Biochemist: The target is the lipoprotein LppU from Mycobacteriaceae: MGGCVNLGGELVNASLTVVDCGSDRNTYRIVQRVNVPKECGDTDRSFYHDSEATGQYTACLDLAWVKDSCISLGQPVSKVACTDTNAPKRIKPLKIILDTTSLDGCPSGGYKHPQRRFTVCTEAQQ

Our first baseline is this 92-residue minibinder: GRIVKRTYTKTANGVTITVTVENEDENIKYPEELYPAEADKKAILIAMKLTDPDGDTALVVIRYELETRDLSISVQRSSGLIDRLTVKVERN

The predicted pose of the binder on its target:
Amino acid sequence: MGGCVNLGGELVNASLTVVDCGSDRNTYRIVQRVNVPKECGDTDRSFYHDSEATGQYTACLDLAWVKDSCISLGQPVSKVACTDTNAPKRIKPLKIILDTTSLDGCPSGGYKHPQRRFTVCTEAQQ
Amino acid sequence: GRIVKRTYTKTANGVTITVTVENEDENIKYPEELYPAEADKKAILIAMKLTDPDGDTALVVIRYELETRDLSISVQRSSGLIDRLTVKVERN
């Protein structure tokens, strides 16, 4: 089962860190661990790493969706105040719609999950 | 539907990275070339953004460390946009 994590670091040296689920650093939740990214299905992000030290693995991740808890989709992804105009690409989760494969109930868009059949409605912040 | 296959190749510092993307949707917008991200002299970075007509996106970031030969691939997506991604690394 998944844990609460932060996917941090720069493009040069990204890493997953286990964090408290209530922490501002909790940006992702681990859905599963698989061998290659294609096995992750409809999760929000896959992170593949292959090194001599650790071997090959892939973490399948959902964004840590919490209503009204804004996410900056920068590098790295972070939890931010919805009013933080210094943070790039801020989105606010509004609700989760179950038993759907589409965005039909999300007037401002969102993240559809057609295999697990749920959609997170979001609103881009200005 | 038919499987659409696109192959992209980048060669730098004696290394060739081949990225193949396969998808069942013919209407996916593929970039004409890989966008270079800012690169460390010790690594090759490749980034690409795929968009379908519905506005669904996938951001693919690939890093290959030249000395350690570590490979990482991050795929951030809004849905199941990419059916299959294959990355091949060849050192010359």

Where do they meet?

Structural biologist: The binder's fifth strand pairs, backbone to backbone, with the target strand running from Asp44 to Ser51. Its fourth strand reaches the target loop carrying Leu11 and Val12. All structures and binding effects here are computed, not measured.

Biochemist: Take D40F with D70H. Binder Asp40, in a loop, has no lasting contact, while Asp70, on the fifth strand, rests against target Ser51. Is this likely to hurt?

Structural biologist: Yes, it likely hurts badly. No reliable binding pose emerges, so contacts cannot say which mutation is responsible.

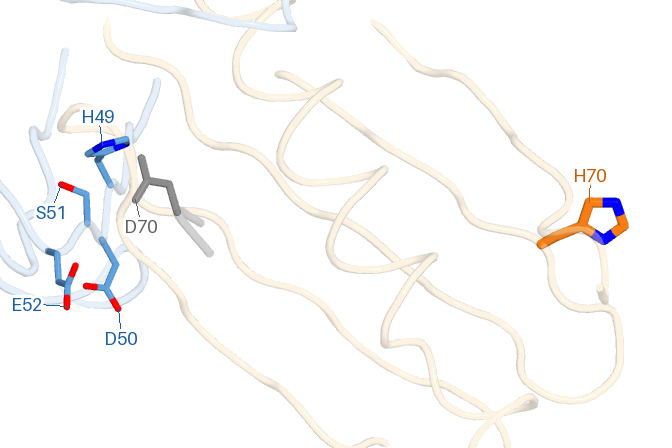
D70H overlaid on the baseline pose near target His49 to Glu52, with the old side chain gray, the new orange and target residues blue. The close-ups each come from a single predicted structure, whose polar contacts are dashed; a bond that most other predictions lack is treated as absent in the text.

Biochemist: D70S changes that same neighbor of target Ser51, and S74D replaces a fifth-strand serine that hydrogen-bonds to target Arg45. Gain, loss or no change?

Structural biologist: A large predicted gain, and this mutant becomes the baseline. Asp74 forms a salt bridge with Arg45 and lies against target Phe47. Ser70 only grazes the target, and binder Gln76 loses its hydrogen bond to Arg45. Pairing opposite charges probably drives the gain, though neither mutation appears alone.

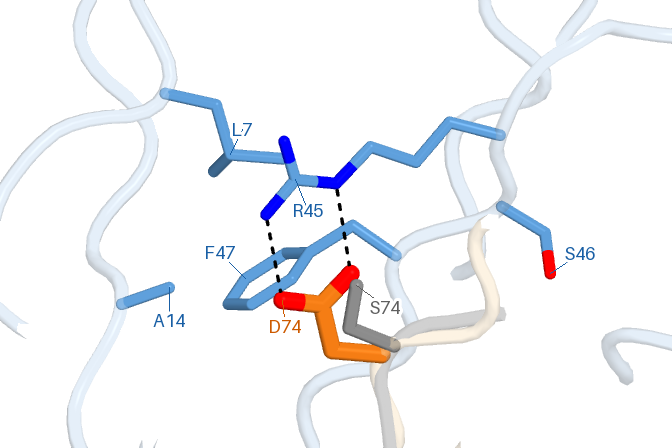
S74D near target Arg45, Ser46 and Phe47.

Biochemist: D74I replaces that aspartate, and V75N changes its neighbor, whose backbone pairs with target Ser46. Is that an improvement?

Structural biologist: No, a large predicted regression, with no dependable pose. Isoleucine cannot form the salt bridge, and asparagine suits strands less than valine. Either could matter.

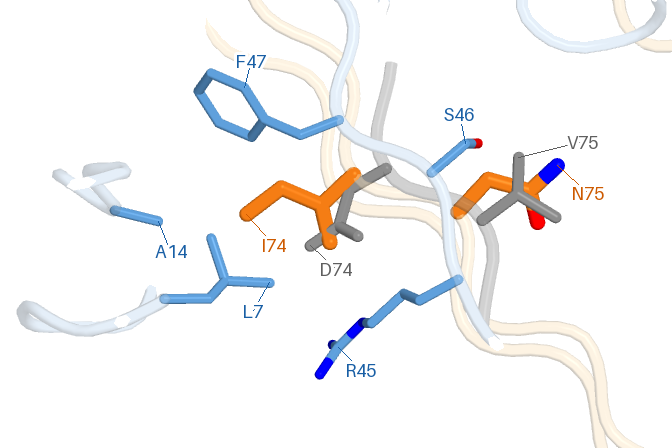
D74I and V75N near target Arg45, Ser46 and Phe47.

Biochemist: Binder Ile73 pairs its backbone with target Tyr48 and nestles against Tyr48 and Pro37. Pro36, in a binder loop, has no steady partner. With only P36Y and I73Y, would binding stay the same?

Structural biologist: No, it is predicted to fall sharply. The binder cannot be placed reliably; perhaps tyrosine is too bulky at 73, or losing proline unsettles the loop.

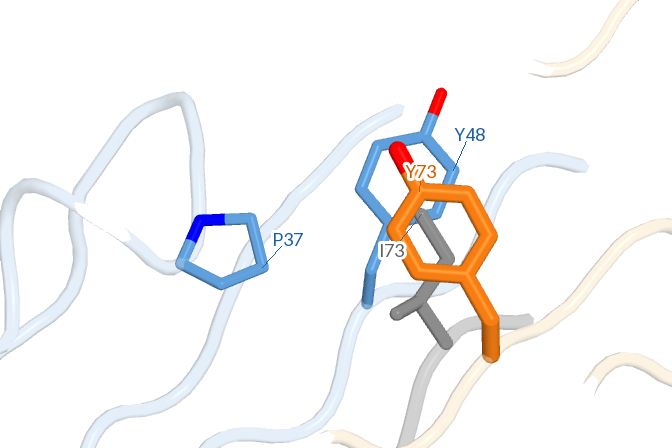
I73Y beside target Pro37 and Tyr48.

Biochemist: I73V shortens that isoleucine. R77E replaces a loop arginine that hydrogen-bonds to target Gly41's backbone and pairs its own backbone with Asp44. Are they likely to hurt?

Structural biologist: Yes, probably severely, and no convincing complex forms. Glutamate may be repelled by target Asp42 and Asp44, while valine offers less packing surface.

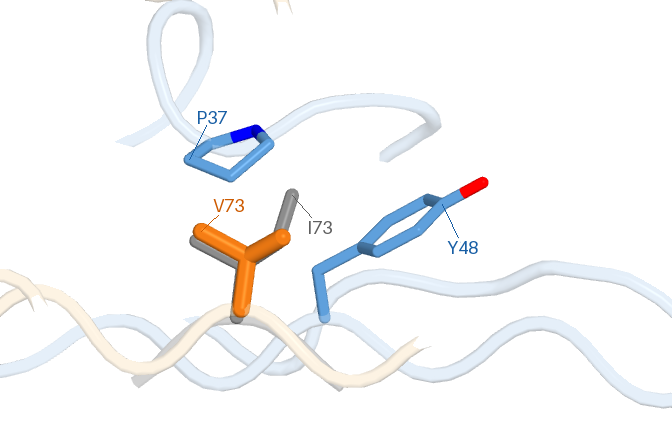
I73V beside target Pro37 and Tyr48.

Biochemist: R77L replaces the same arginine, and S70Y a serine that skims target His49, Asp50 and Ser51. Gain, loss or no change?

Structural biologist: A large predicted loss, without a trustworthy pose. Leucine's side chain cannot donate hydrogen bonds to the target backbone, which may contribute.

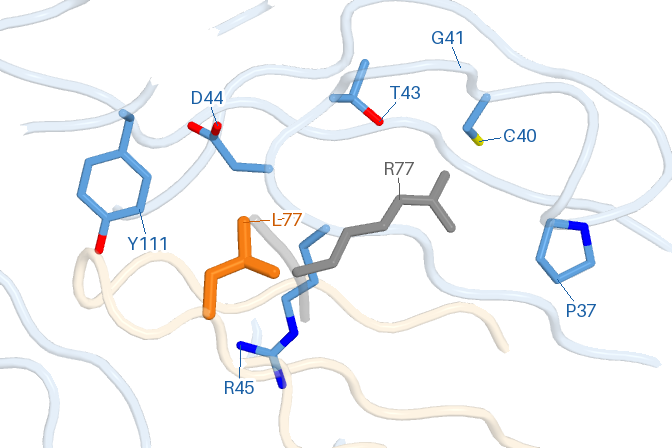
R77L overlaid on the baseline pose near target Gly41, Thr43 and Asp44.

Biochemist: D74E and R77N alter the partners of target Arg45 and Gly41. Does this mutant improve binding?

Structural biologist: No, it is modelled as much worse, with its placement uncertain. Glutamate keeps the charge but reaches farther, and asparagine lacks arginine's length and charge. Their effects cannot be separated.

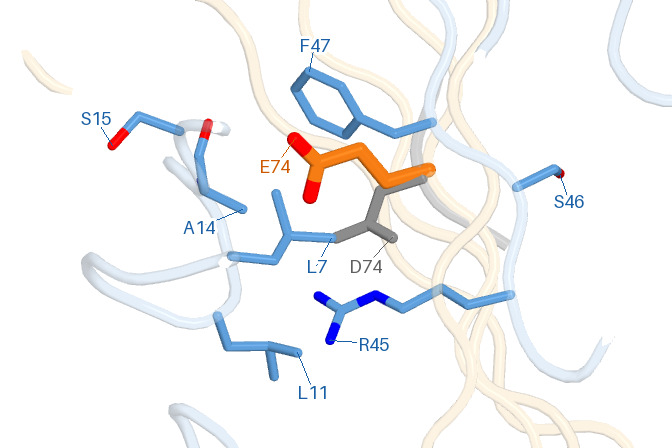
D74E overlaid on the baseline pose near target Arg45 and Phe47.

Biochemist: Binder Val61, on the fourth strand, touches target Leu11. Arg84, on the sixth, sits near the similarly charged target Lys38. Would binding stay the same with V61L and R84W?

Structural biologist: Yes, it is expected to be about the same, so the baseline stands. Leu61 still touches Leu11, and Trp84 finds no steady partner. Removing the charge repulsion brings no evident benefit in this pair.

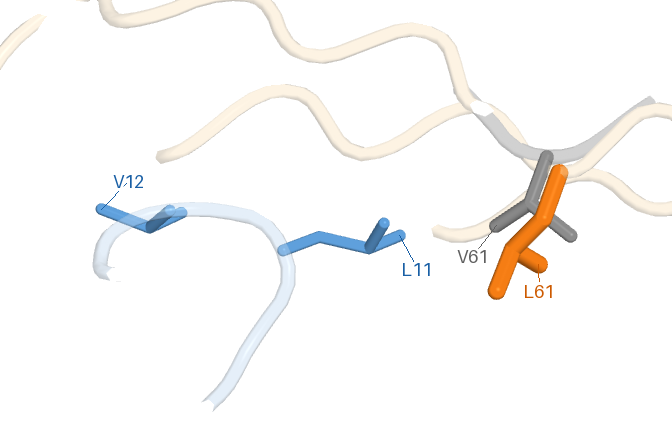
V61L beside target Leu11 and Val12.

Biochemist: I73V and D74Y change the residues facing target Pro37 and Tyr48, and Arg45 and Phe47. Should I expect harm?

Structural biologist: Yes, a great deal is predicted, and no pose is convincing. Tyrosine gives up the charge that complements Arg45, though the shorter valine may share the blame.

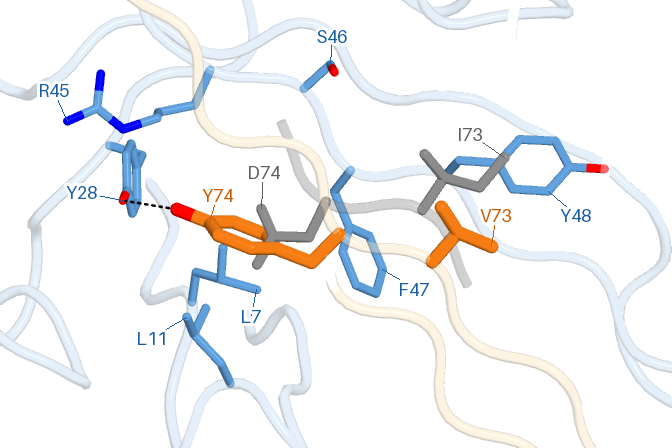
D74Y and I73V near target Arg45, Phe47 and Tyr48.

Biochemist: S70D restores aspartate where serine skims target Ser51. S78Y replaces a loop serine with no steady contact in this baseline. Gain, loss or no change?

Structural biologist: A predicted gain, and both mutations carry forward. Tyr78 hydrogen-bonds to target Tyr28 and settles among Asp44, Leu63, Leu73 and Tyr111. Asp70 touches Ser51 again, while binder Asp56 loses a salt bridge to target Lys112. Tyrosine plausibly helps by covering a largely hydrophobic patch while finding a polar partner.

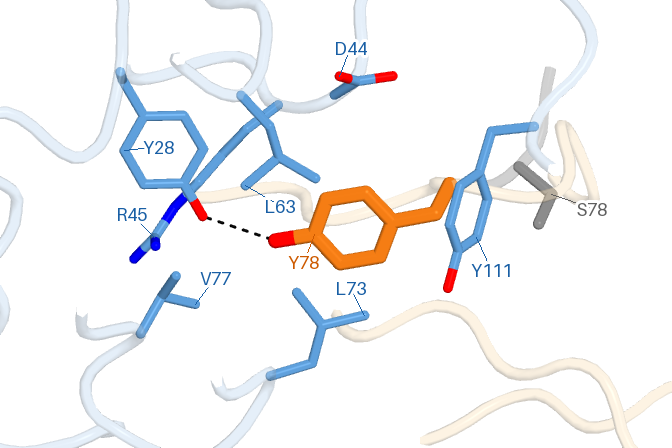
S78Y among target Tyr28, Asp44, Leu63, Leu73 and Tyr111.

Biochemist: V61G removes a side chain now touching target Leu11 and Val12, and D70Y replaces the aspartate against Ser51. Is that an improvement?

Structural biologist: Yes, a predicted improvement, and the new baseline. Tyr70 lies along target Asp50, Ser51 and Glu52, hydrogen-bonding to Glu52's backbone and side chain. Gly61 hardly makes contact, but binder Leu59 now meets Leu11, and Arg84 leans on target Lys38. Binder Arg63 loses its hydrogen bond to Val12 and its contact with target Asn13. A neutral ring may suit that acidic stretch better than aspartate, although glycine's share is unknown.

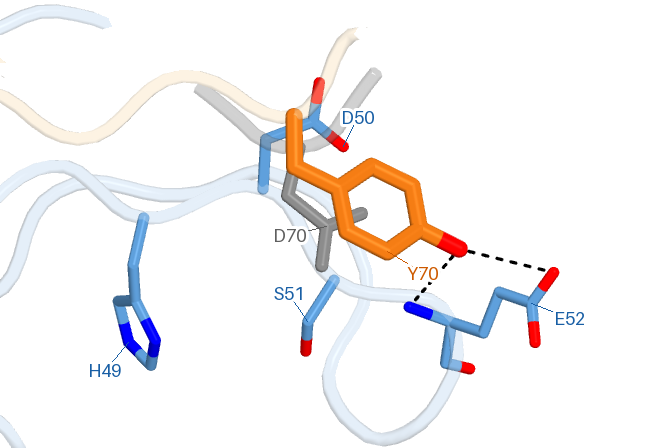
D70Y beside target His49, Asp50, Ser51 and Glu52.

Biochemist: I46F alters a third-strand residue brushing target Val12, and I73T the isoleucine against target Pro37 and Tyr48. Would binding be unchanged?

Structural biologist: No, computed binding drops steeply. Phe46 still only brushes Val12, while Thr73 keeps Tyr48 but loses Pro37. Binder Tyr70 and Arg84 also lose their packing against target Asp50 and Lys38. Threonine may be too small and polar here.

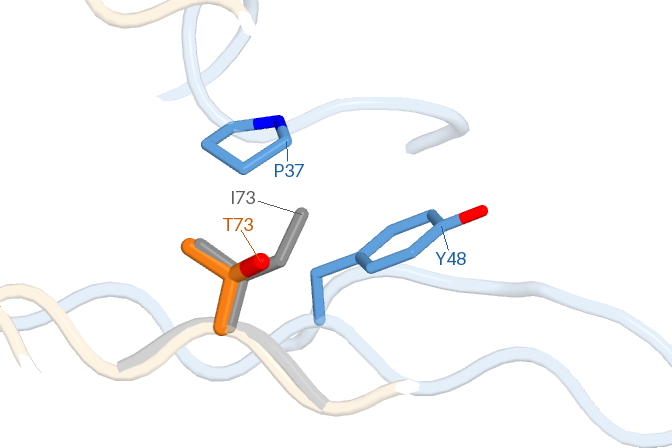
I73T beside target Pro37 and Tyr48.

Biochemist: Is I73M, at that same spot, likely to hurt alongside R84Q, which replaces the arginine against target Lys38?

Structural biologist: Yes, it likely hurts. Met73 keeps isoleucine's partners, and Gln84 scarcely reaches Lys38. Methionine's flexibility or the lost arginine packing could be the cost.

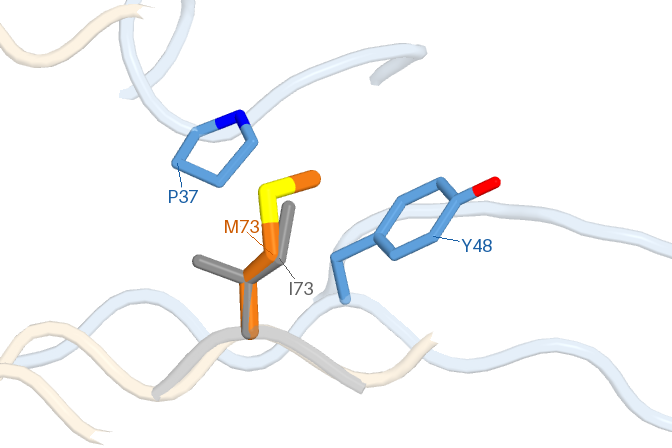
I73M beside target Pro37 and Tyr48.

Biochemist: On the fifth strand, Arg69 grazes target Asp50, while Gln76 touches target Arg45 and hydrogen-bonds to target Gln75. Gain, loss or no change from R69K with Q76F?

Structural biologist: A large predicted loss, with no reliable pose. Phenylalanine cannot make glutamine's hydrogen bond, so I suspect it more than the conservative lysine.

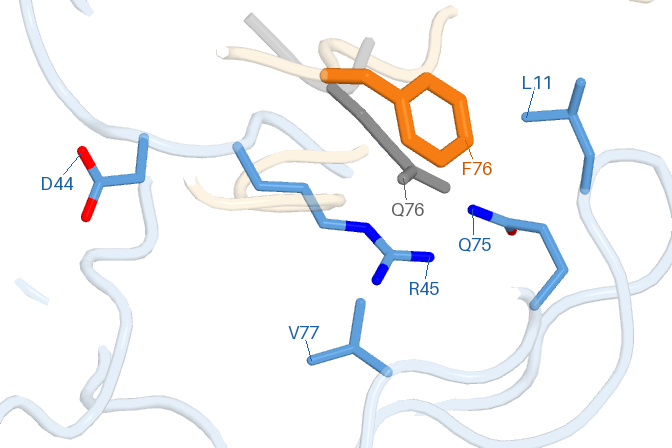
Q76F overlaid on the baseline pose near target Arg45 and Gln75.

Biochemist: V60S changes a fourth-strand valine just reaching target Leu11, and Y78W the tyrosine bonded to target Tyr28. Does binding improve?

Structural biologist: No, the prediction is far worse, and the arrangement is uncertain. Tryptophan is larger and lacks the hydroxyl, while serine might weaken the binder's sheet.

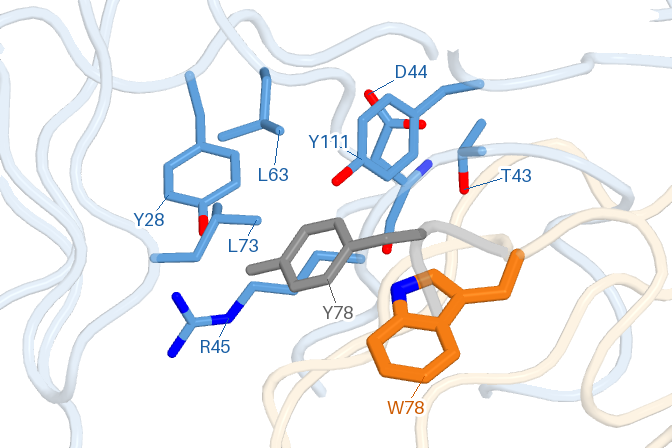
Y78W overlaid on the baseline pose near target Tyr28, Leu63 and Tyr111.

Biochemist: Suppose only Y70N and I73V differ, changing the residues along target Asp50 to Glu52 and against Pro37 and Tyr48. Would binding stay the same?

Structural biologist: No, it is expected to decrease. Asn70 retains only Ser51, and Val73 keeps Tyr48 but loses Pro37. Both side chains seem too short to preserve the baseline's contacts.

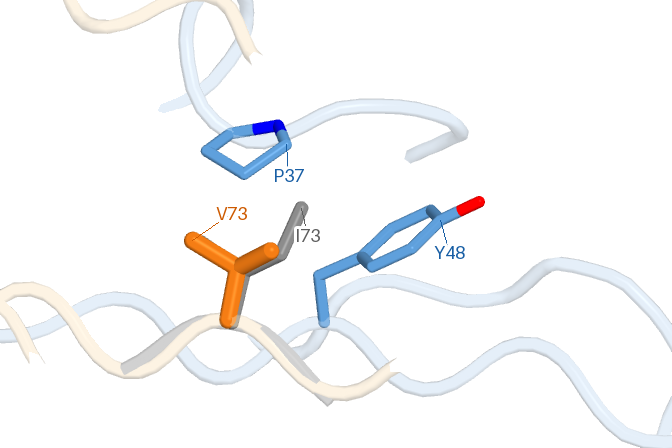
I73V beside target Pro37 and Tyr48.

Biochemist: V75I enlarges the valine paired with target Ser46, and Y78S removes the ring against target Leu63, Leu73 and Tyr111. Is that likely to hurt?

Structural biologist: Yes, it likely hurts greatly, and no credible pose remains. Serine cannot cover that patch, but earlier baselines dock with Ser78, so isoleucine may contribute too.

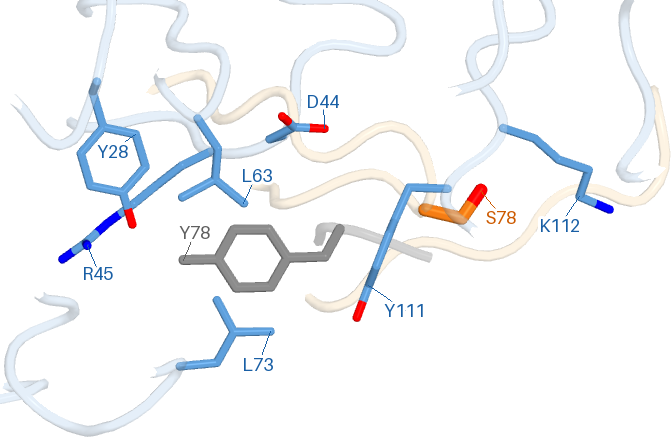
Y78S overlaid on the baseline pose near target Tyr28, Leu63, Leu73 and Tyr111.

Biochemist: S72Y replaces a fifth-strand serine touching target Phe47, and I73F the isoleucine against Pro37 and Tyr48. Gain, loss or no change?

Structural biologist: A large predicted loss. Tyr72 keeps Phe47 and adds target Val12 and a hydrogen bond to Ala14's backbone, while Phe73 retains isoleucine's partners. The contacts do not explain this result.

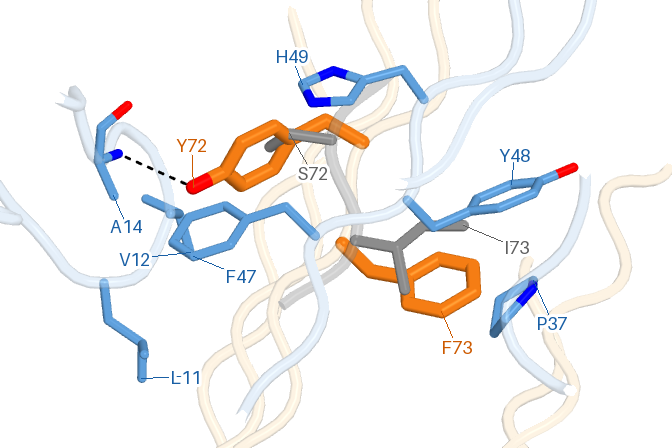
S72Y and I73F near target Val12, Ala14, Pro37, Phe47 and Tyr48.

Biochemist: Which design ranks best overall?

Structural biologist: The one carrying V61G, D70Y, S74D and S78Y. It has a confidently modelled interface and is predicted to bind far better than the start: GRIVKRTYTKTANGVTITVTVENEDENIKYPEELYPAEADKKAILIAMKLTDPDGDTALVGIRYELETRYLSIDVQRYSGLIDRLTVKVERN

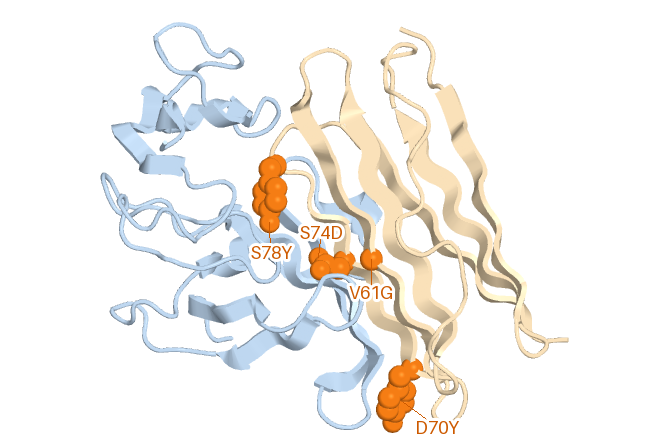
The final complex, with the target pale blue, the binder pale orange and side chains that differ from the start as orange spheres.

Biochemist: So what does this target want from a binder?

Structural biologist: The predictions favor a strand paired with the target's through the backbones of binder Leu71, Ile73 and Val75. Along it, they favor tyrosine at 70 to reach target Glu52, isoleucine at 73 against Pro37 and Tyr48, and aspartate at 74 opposite Arg45. Beyond those, they favor keeping polar Gln76, Arg77 for hydrogen bonds to the target backbone, and tyrosine at 78 on the patch beside target Tyr28. Binder position 61 seems tolerant.

They argue against removing the charge at 74 or 77, resizing 73 or 78, or putting aromatic rings at both 72 and 73. Since every mutant carries two mutations, these preferences for single positions remain inferences.